Tuning a minibinder against ribonuclease VapC

VapC is an RNA-cutting toxin from the toxin–antitoxin systems of bacteria and archaea. Here we compare variants of a 71-residue helical minibinder against it.

Target sequence: MYLVDTNVISALAPSKRGGDVALIGWLDRASDALFLSTVTAAEVRAGIAKAERERSTTKAERLQAWWQSIEYLYGEKILPFDLCCAHAAGEILDAARAHQPGFADIAIAATAKAHGLTILTRNLRHFAPLGVPVHDPFQSLPG

Starting binder: MLNKKEKEKAIAAIKKVMRERGVPEKDIEEFVRLLGEAGALLSPSETLKLLKRLGKKIGPFVLIHIYFVLN

Computed backbone of the complex, before any changes:
Amino acid sequence: MYLVDTNVISALAPSKRGGDVALIGWLDRASDALFLSTVTAAEVRAGIAKAERERSTTKAERLQAWWQSIEYLYGEKILPFDLCCAHAAGEILDAARAHQPGFADIAIAATAKAHGLTILTRNLRHFAPLGVPVHDPFQSLPG
Amino acid sequence: MLNKKEKEKAIAAIKKVMRERGVPEKDIEEFVRLLGEAGALLSPSETLKLLKRLGKKIGPFVLIHIYFVLN
Repeated sequence: MYLVDTNVISALAPSKRGGDVALIGWLDRASDALFLSTVTAAEVRAGIAKAERERSTTKAERLQAWWQSIEYLYGEKILPFDLCCAHAAGEILDAARAHQPGFADIAIAATAKAHGLTILTRNLRHFAPLGVPVHDPFQSLPG
Repeated sequence: MLNKKEKEKAIAAIKKVMRERGVPEKDIEEFVRLLGEAGALLSPSETLKLLKRLGKKIGPFVLIHIYFVLN
């Protein structure tokens, strides 16, 4: 069971020409075992807002339509940052205090820890000090 | 944005994935035709019906990806 970080899911966005077909195929086959974080939803919304501010209206509309499809199909599998996650985040923040991790990374790691998930991400360095299982699917596909 | 030649290559690659998963050629061709004719995003109910018809041989990410390649 996996929690997909923003940099992995964004490889599927319409603004990514030619995407990695093998990665897309694997994520598709494993879709029942994948979860997303509401932190990713926030980061996608920020990307849409940026595109709107830069007057890239077509890009913003396509990105919004793409993300709305995911929200519809995944629904409850987009995990909220709830109280259980908050407790895990506090523990991670203290345990990893010497590494000064970003709050978005802590929130994603906390969500994975609270739900017993492995994080799929390109940013192994960001998550390694946070004490949760991580895997870079761009280096190798799981299982 | 993909030009016509690049779209054809992307479509061929996705058709290959569908064949490798055991999707009958008839269903592959109808799937690509239907998504190309939509011209816009399929409604959520249409998406769910199409996924059920393919018997989970194709999941949501391939469906969404090819839709945005075609449109």

The site on VapC is mostly helical. It combines nonpolar and aromatic side chains, including I9, I24, L27, W66, I70, L73 and Y74, with charged ones such as D28 and R62.

Every structure and binding effect below comes from computer models, not from measurements. Each step mutates the working design, meaning the best variant so far. Mutations always refer to the binder.

Step 1. The starting binder has no reliable placement on VapC, so its contacts are unknown. Does L2→A + E6→Q, in the opening loop and first helix, bring about stronger binding? Result: No, predicted binding weakens. The variant cannot be placed reliably either, so contacts offer no explanation.

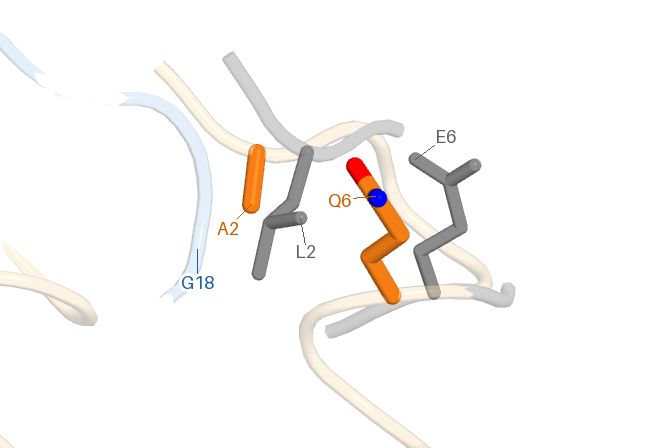
L2→A + E6→Q near target G18, with the old binder overlaid on the new pose, old side chains gray, new ones orange and target residues blue. In every panel, a dashed line is a polar contact in that particular model; the text goes by what most predictions agree on, which may be fewer bonds.

Step 2. Gain, loss or no change from R21→K + F61→Y, in the first and fourth helices? Result: A predicted loss. Lysine keeps the charge and tyrosine keeps the ring, but without a settled pose the cost of these modest swaps goes unexplained.

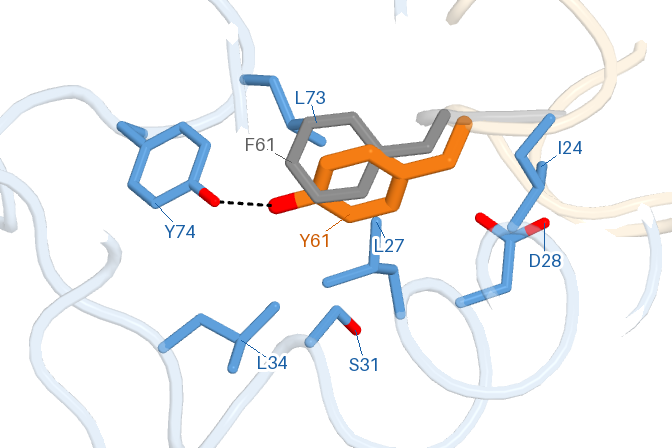
F61→Y among target L27, D28, L34 and Y74.

Step 3. Does R21→K + V62→H, also in the first and fourth helices, make this a better binder? Result: No, it is predicted to be a worse one. Placement remains uncertain, and the polar histidine's effect cannot be separated from the lysine's.

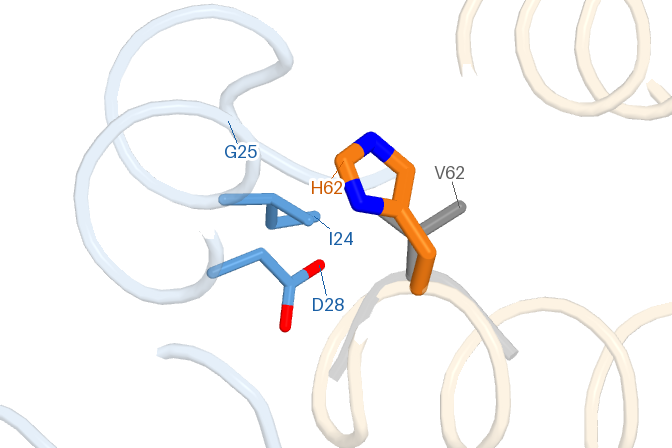
V62→H beside target I24, G25 and D28.

Step 4. Is the F68→E + N71→Y variant, altered in the fourth helix and at the chain's end, a stronger binder? Result: No, it is computed to be weaker. Trading a ring for a charge may remove useful nonpolar surface, though there is no dependable pose to check.

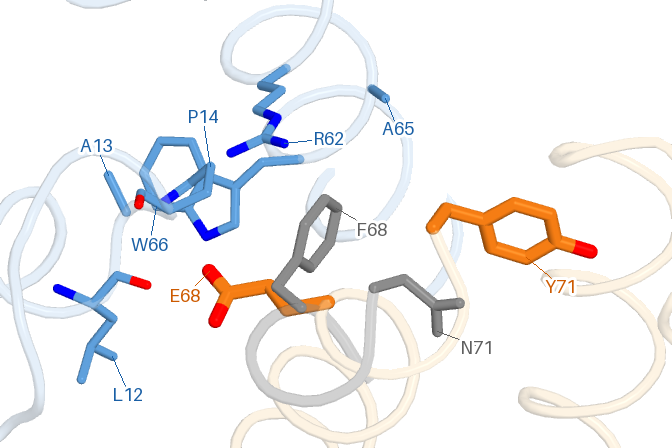
F68→E + N71→Y near target P14, R62, A65 and W66.

Step 5. Would G55→S + V62→M, in the third and fourth helices, hurt how the binder sticks? Result: No, it is expected to help, and this becomes the working design. The binder now has a credible pose, with M62 resting on target I24 and making a backbone hydrogen bond to target D28, while S55 grazes target L73. Methionine's longer reach may help seat the helix, although neither mutation is tested alone.

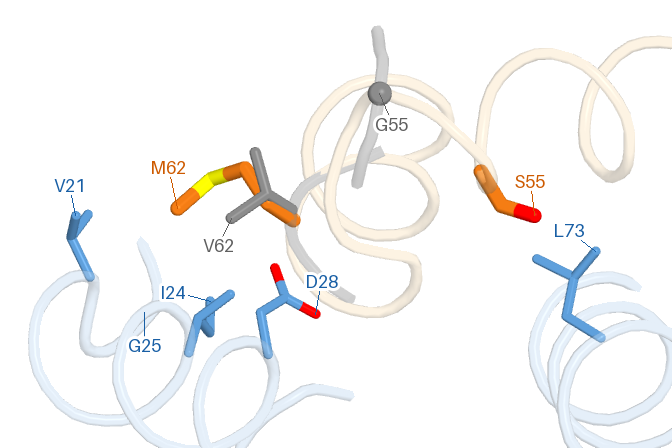
G55→S + V62→M with target I24, D28 and L73.

Step 6. Binder R33, in the second helix, has no lasting target contact, while L51, in the third, leans on target L73. Does R33→E + L51→K strengthen binding? Result: No, modelled binding weakens. The pose becomes uncertain, perhaps because a charged lysine is a poor partner for leucine, though the charge reversal at 33 could also matter.

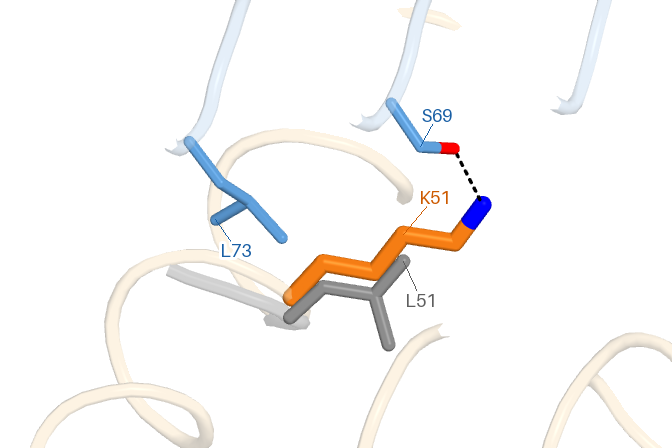
L51→K beside target S69 and L73.

Step 7. Binder L48, in the third helix, meets target S69 and Y72, and I64, in the fourth, meets S69, I70 and L73. Gain, loss or no change from L48→F + I64→M? Result: Essentially no predicted change, so the working design stays. F48 adds target Q68, and binder L41 and L42 reach target A65. However, binder positions 51 and 64 lose target L73, and N71 loses its bond to target R62, so gains and losses plausibly cancel.

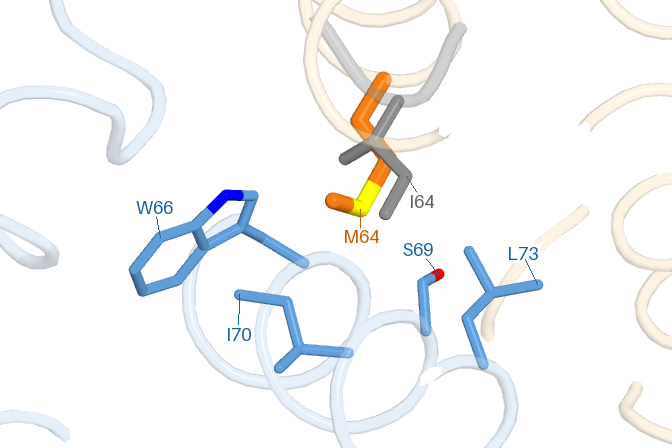
I64→M among target W66, S69, I70 and L73.

Step 8. Binder K49, in the third helix, only brushes target Y72, while I64 sits against S69, I70 and L73. Does K49→W + I64→W make a better binder? Result: No, a far worse one is predicted. No clear pose survives. Tryptophan may be too bulky for a spot that accommodates flexible methionine, although W49 may share the blame.

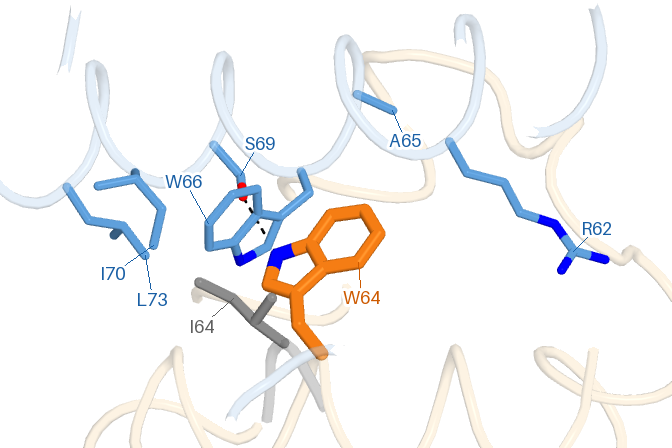
I64→W among target W66, S69, I70 and L73.

Step 9. Binder F68 lies against target A65 and W66, and both it and N71 make backbone hydrogen bonds to target R62. Is the F68→Y + N71→D variant stronger? Result: No, its computed binding is weaker. Placement becomes unreliable. Both mutations add polarity, and burying a hydroxyl or a charge without a partner could be costly.

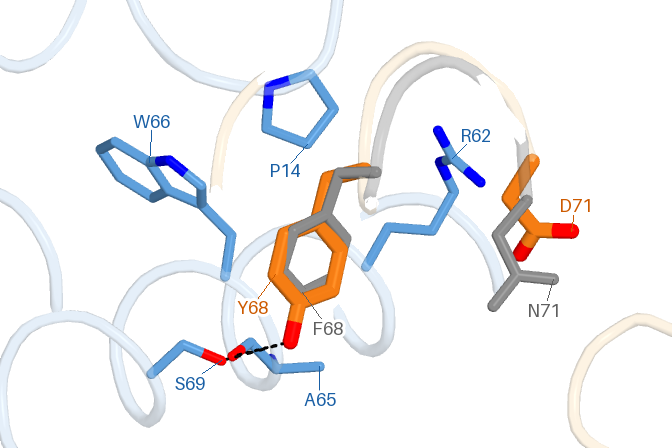
F68→Y + N71→D near target R62, A65 and W66.

Step 10. Early in the fourth helix, binder P60 skims target D28 and L73. Its neighbor F61 nestles against target I9, L27, D28 and Y74, with a backbone hydrogen bond to D28. Would P60→D + F61→A hurt binding? Result: Yes, it is predicted to hurt badly. The binder loses its defined pose. Alanine probably leaves a nonpolar pocket empty, and the new aspartate may repel target D28.

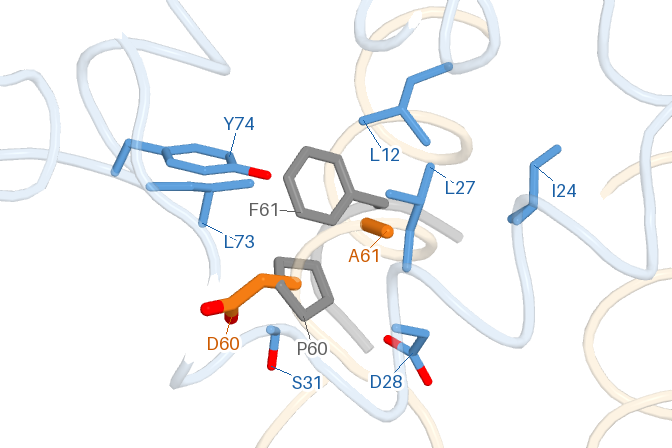
P60→D + F61→A with target L27, D28, L73 and Y74.

Step 11. Binder G59, in the loop before the fourth helix, lightly touches target D28, while F68 covers A65 and W66. Does G59→W + F68→Y bring stronger binding? Result: No, predicted binding weakens sharply. The pose is unresolved. The turn may need glycine's small size and flexibility, and Y68 now appears in a second losing pair.

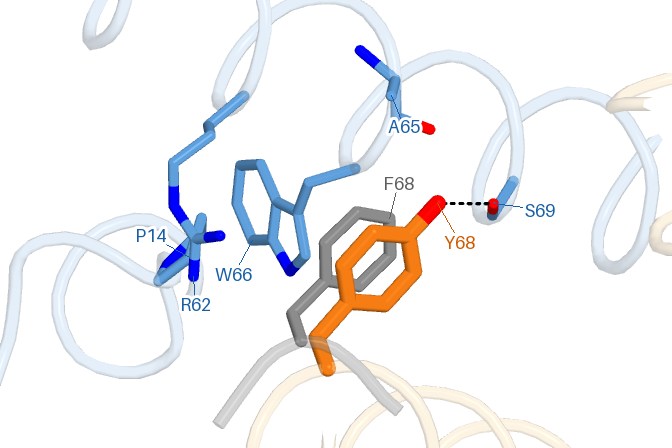
F68→Y near target P14, A65 and W66.

Step 12. Binder K52, in the third helix, lies along target Y72 and L73, while M62 contacts I24 and D28. Gain, loss or no change from K52→Y + M62→N? Result: A large predicted loss. There is no trustworthy pose to inspect, but short, polar asparagine seems a poor match for target I24. That fits the histidine in step 3, though both come with a second mutation.

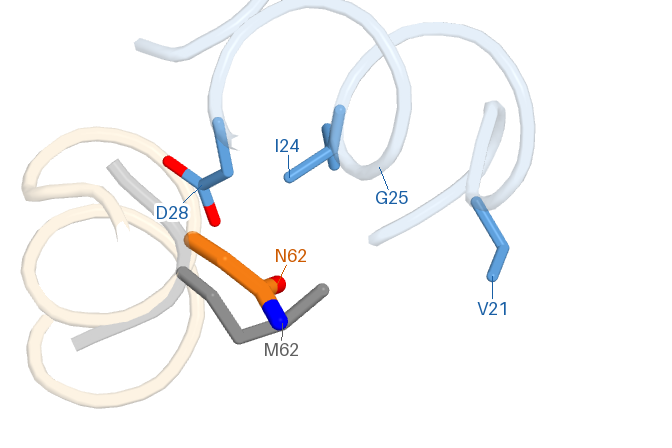
M62→N beside target V21, I24 and D28.

Step 13. Binder F61 occupies the pocket by target I9, L27 and Y74, and I64 touches S69, I70 and L73. Does F61→W + I64→V make a better binder? Result: No, it is predicted to be about the same, and is not kept. W61 adds target L12 and I70 and a hydrogen bond to Y74. V64 meets target W66 and I70 but gives up S69 and L73, and binder L51 also loses L73. A fuller pocket may be offset by thinner packing nearby.

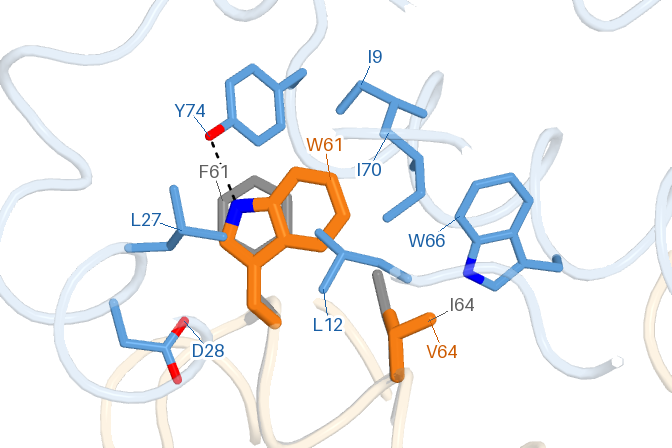
F61→W + I64→V among target I9, L12, W66, I70 and Y74.

Step 14. Binder F61 sits in that same pocket, while L63, on the same helix, has no persistent target contact. Is the F61→W + L63→V variant stronger? Result: Yes, it is predicted to be far stronger, and becomes the working design. W61 keeps the phenylalanine's partners and adds target L12, L34 and I70, while V63 just reaches L73. Binder M1, L2 and V17 also pick up target R62, R17 and V21, respectively. The larger ring plausibly pays off when I64 is retained, but V63 may contribute too.

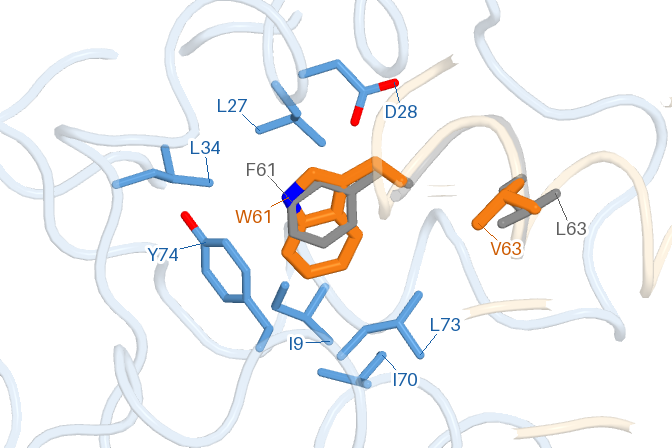
F61→W + L63→V among target I9, L27, L34, I70 and L73.

Step 15. Binder G36 and L41, in the second helix, make no consistent contact with VapC. Does G36→A + L41→K strengthen binding? Result: No, modelled binding roughly matches the working design, which stays. Neither new side chain engages the target, which probably explains the indifference.

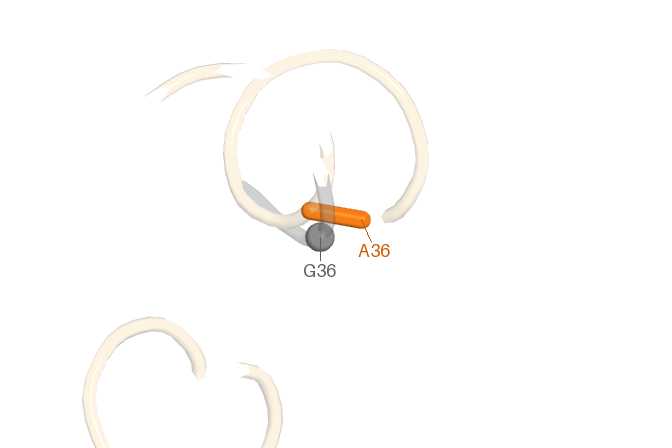
G36→A, with no target residue close enough to draw.

Step 16. Binder I14, in the first helix, presses on target V21, and N71 has its backbone hydrogen bond to target R62. Gain, loss or no change from I14→V + N71→Q? Result: A predicted loss. Q71 keeps the bond, while V14 only grazes V21. The looser contact is visible, but it does not establish which mutation is responsible.

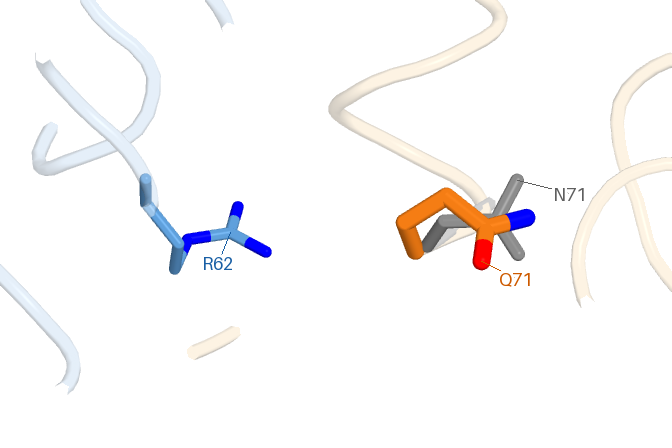
N71→Q beside target R62.

Step 17. Binder I14 rests on target V21, while F31, in the second helix, has no stable target contact. Does I14→A + F31→S make a better binder? Result: Yes, the prediction is that it does, and both mutations are kept. A14 hardly reaches V21 and binder S31 stays off the interface, but binder R21 gains target R29 and W61 gains a hydrogen bond to target Y74. Smaller side chains may let the helices settle differently. This also argues against blaming step 16 simply on looser contact with V21.

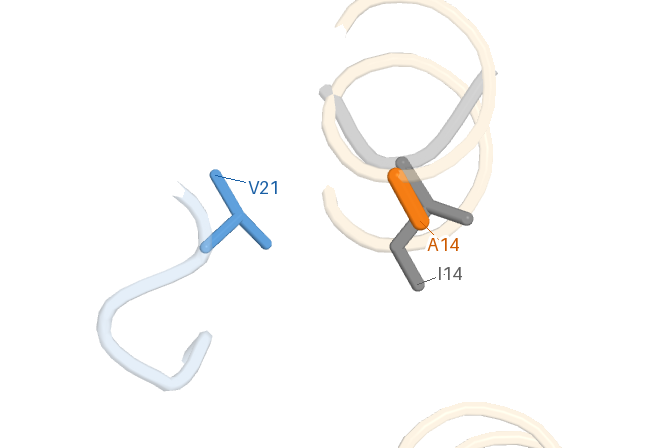
I14→A beside target V21.

The best design overall carries I14→A + F31→S + G55→S + F61→W + V62→M + L63→V. It has a confidently modelled interface and is predicted to bind far better than the start.

Final binder: MLNKKEKEKAIAAAKKVMRERGVPEKDIEESVRLLGEAGALLSPSETLKLLKRLSKKIGPWMVIHIYFVLN

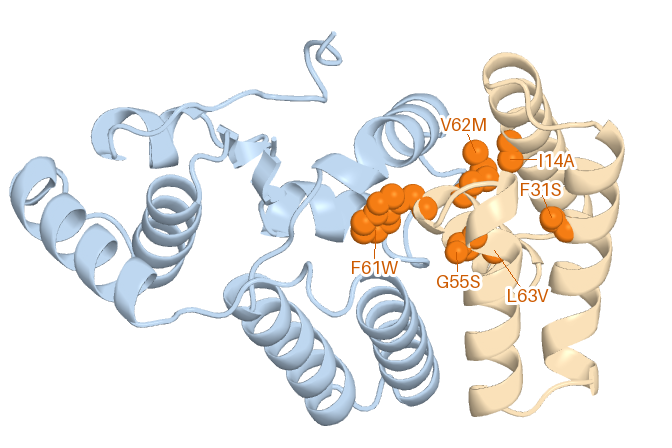
The final complex, with the target pale blue, the binder pale orange and side chains that differ from the start shown as orange spheres.

So what does VapC want? The predictions favor a binder whose fourth helix presents a largely nonpolar face. That means tryptophan at 61 for the pocket around target I9, L27 and Y74, methionine at 62 against target I24, a medium-sized nonpolar residue at 64 against target I70, and phenylalanine at 68 over target A65 and W66. Backbone hydrogen bonds to target D28 and R62 hold the two ends of this stretch. On the flanks, binder L48 and K52 cover target Y72, A13 and V17 meet target V21, and R21 forms a salt bridge with target D28.

The predictions disfavor a tiny residue at 61, polar ones at 62 or 68, tryptophan at 59 or 64, new charges at 51 or 60, and the replacements tried for R21 and N71. Because every mutation comes with a partner, these preferences are inferences from pairs.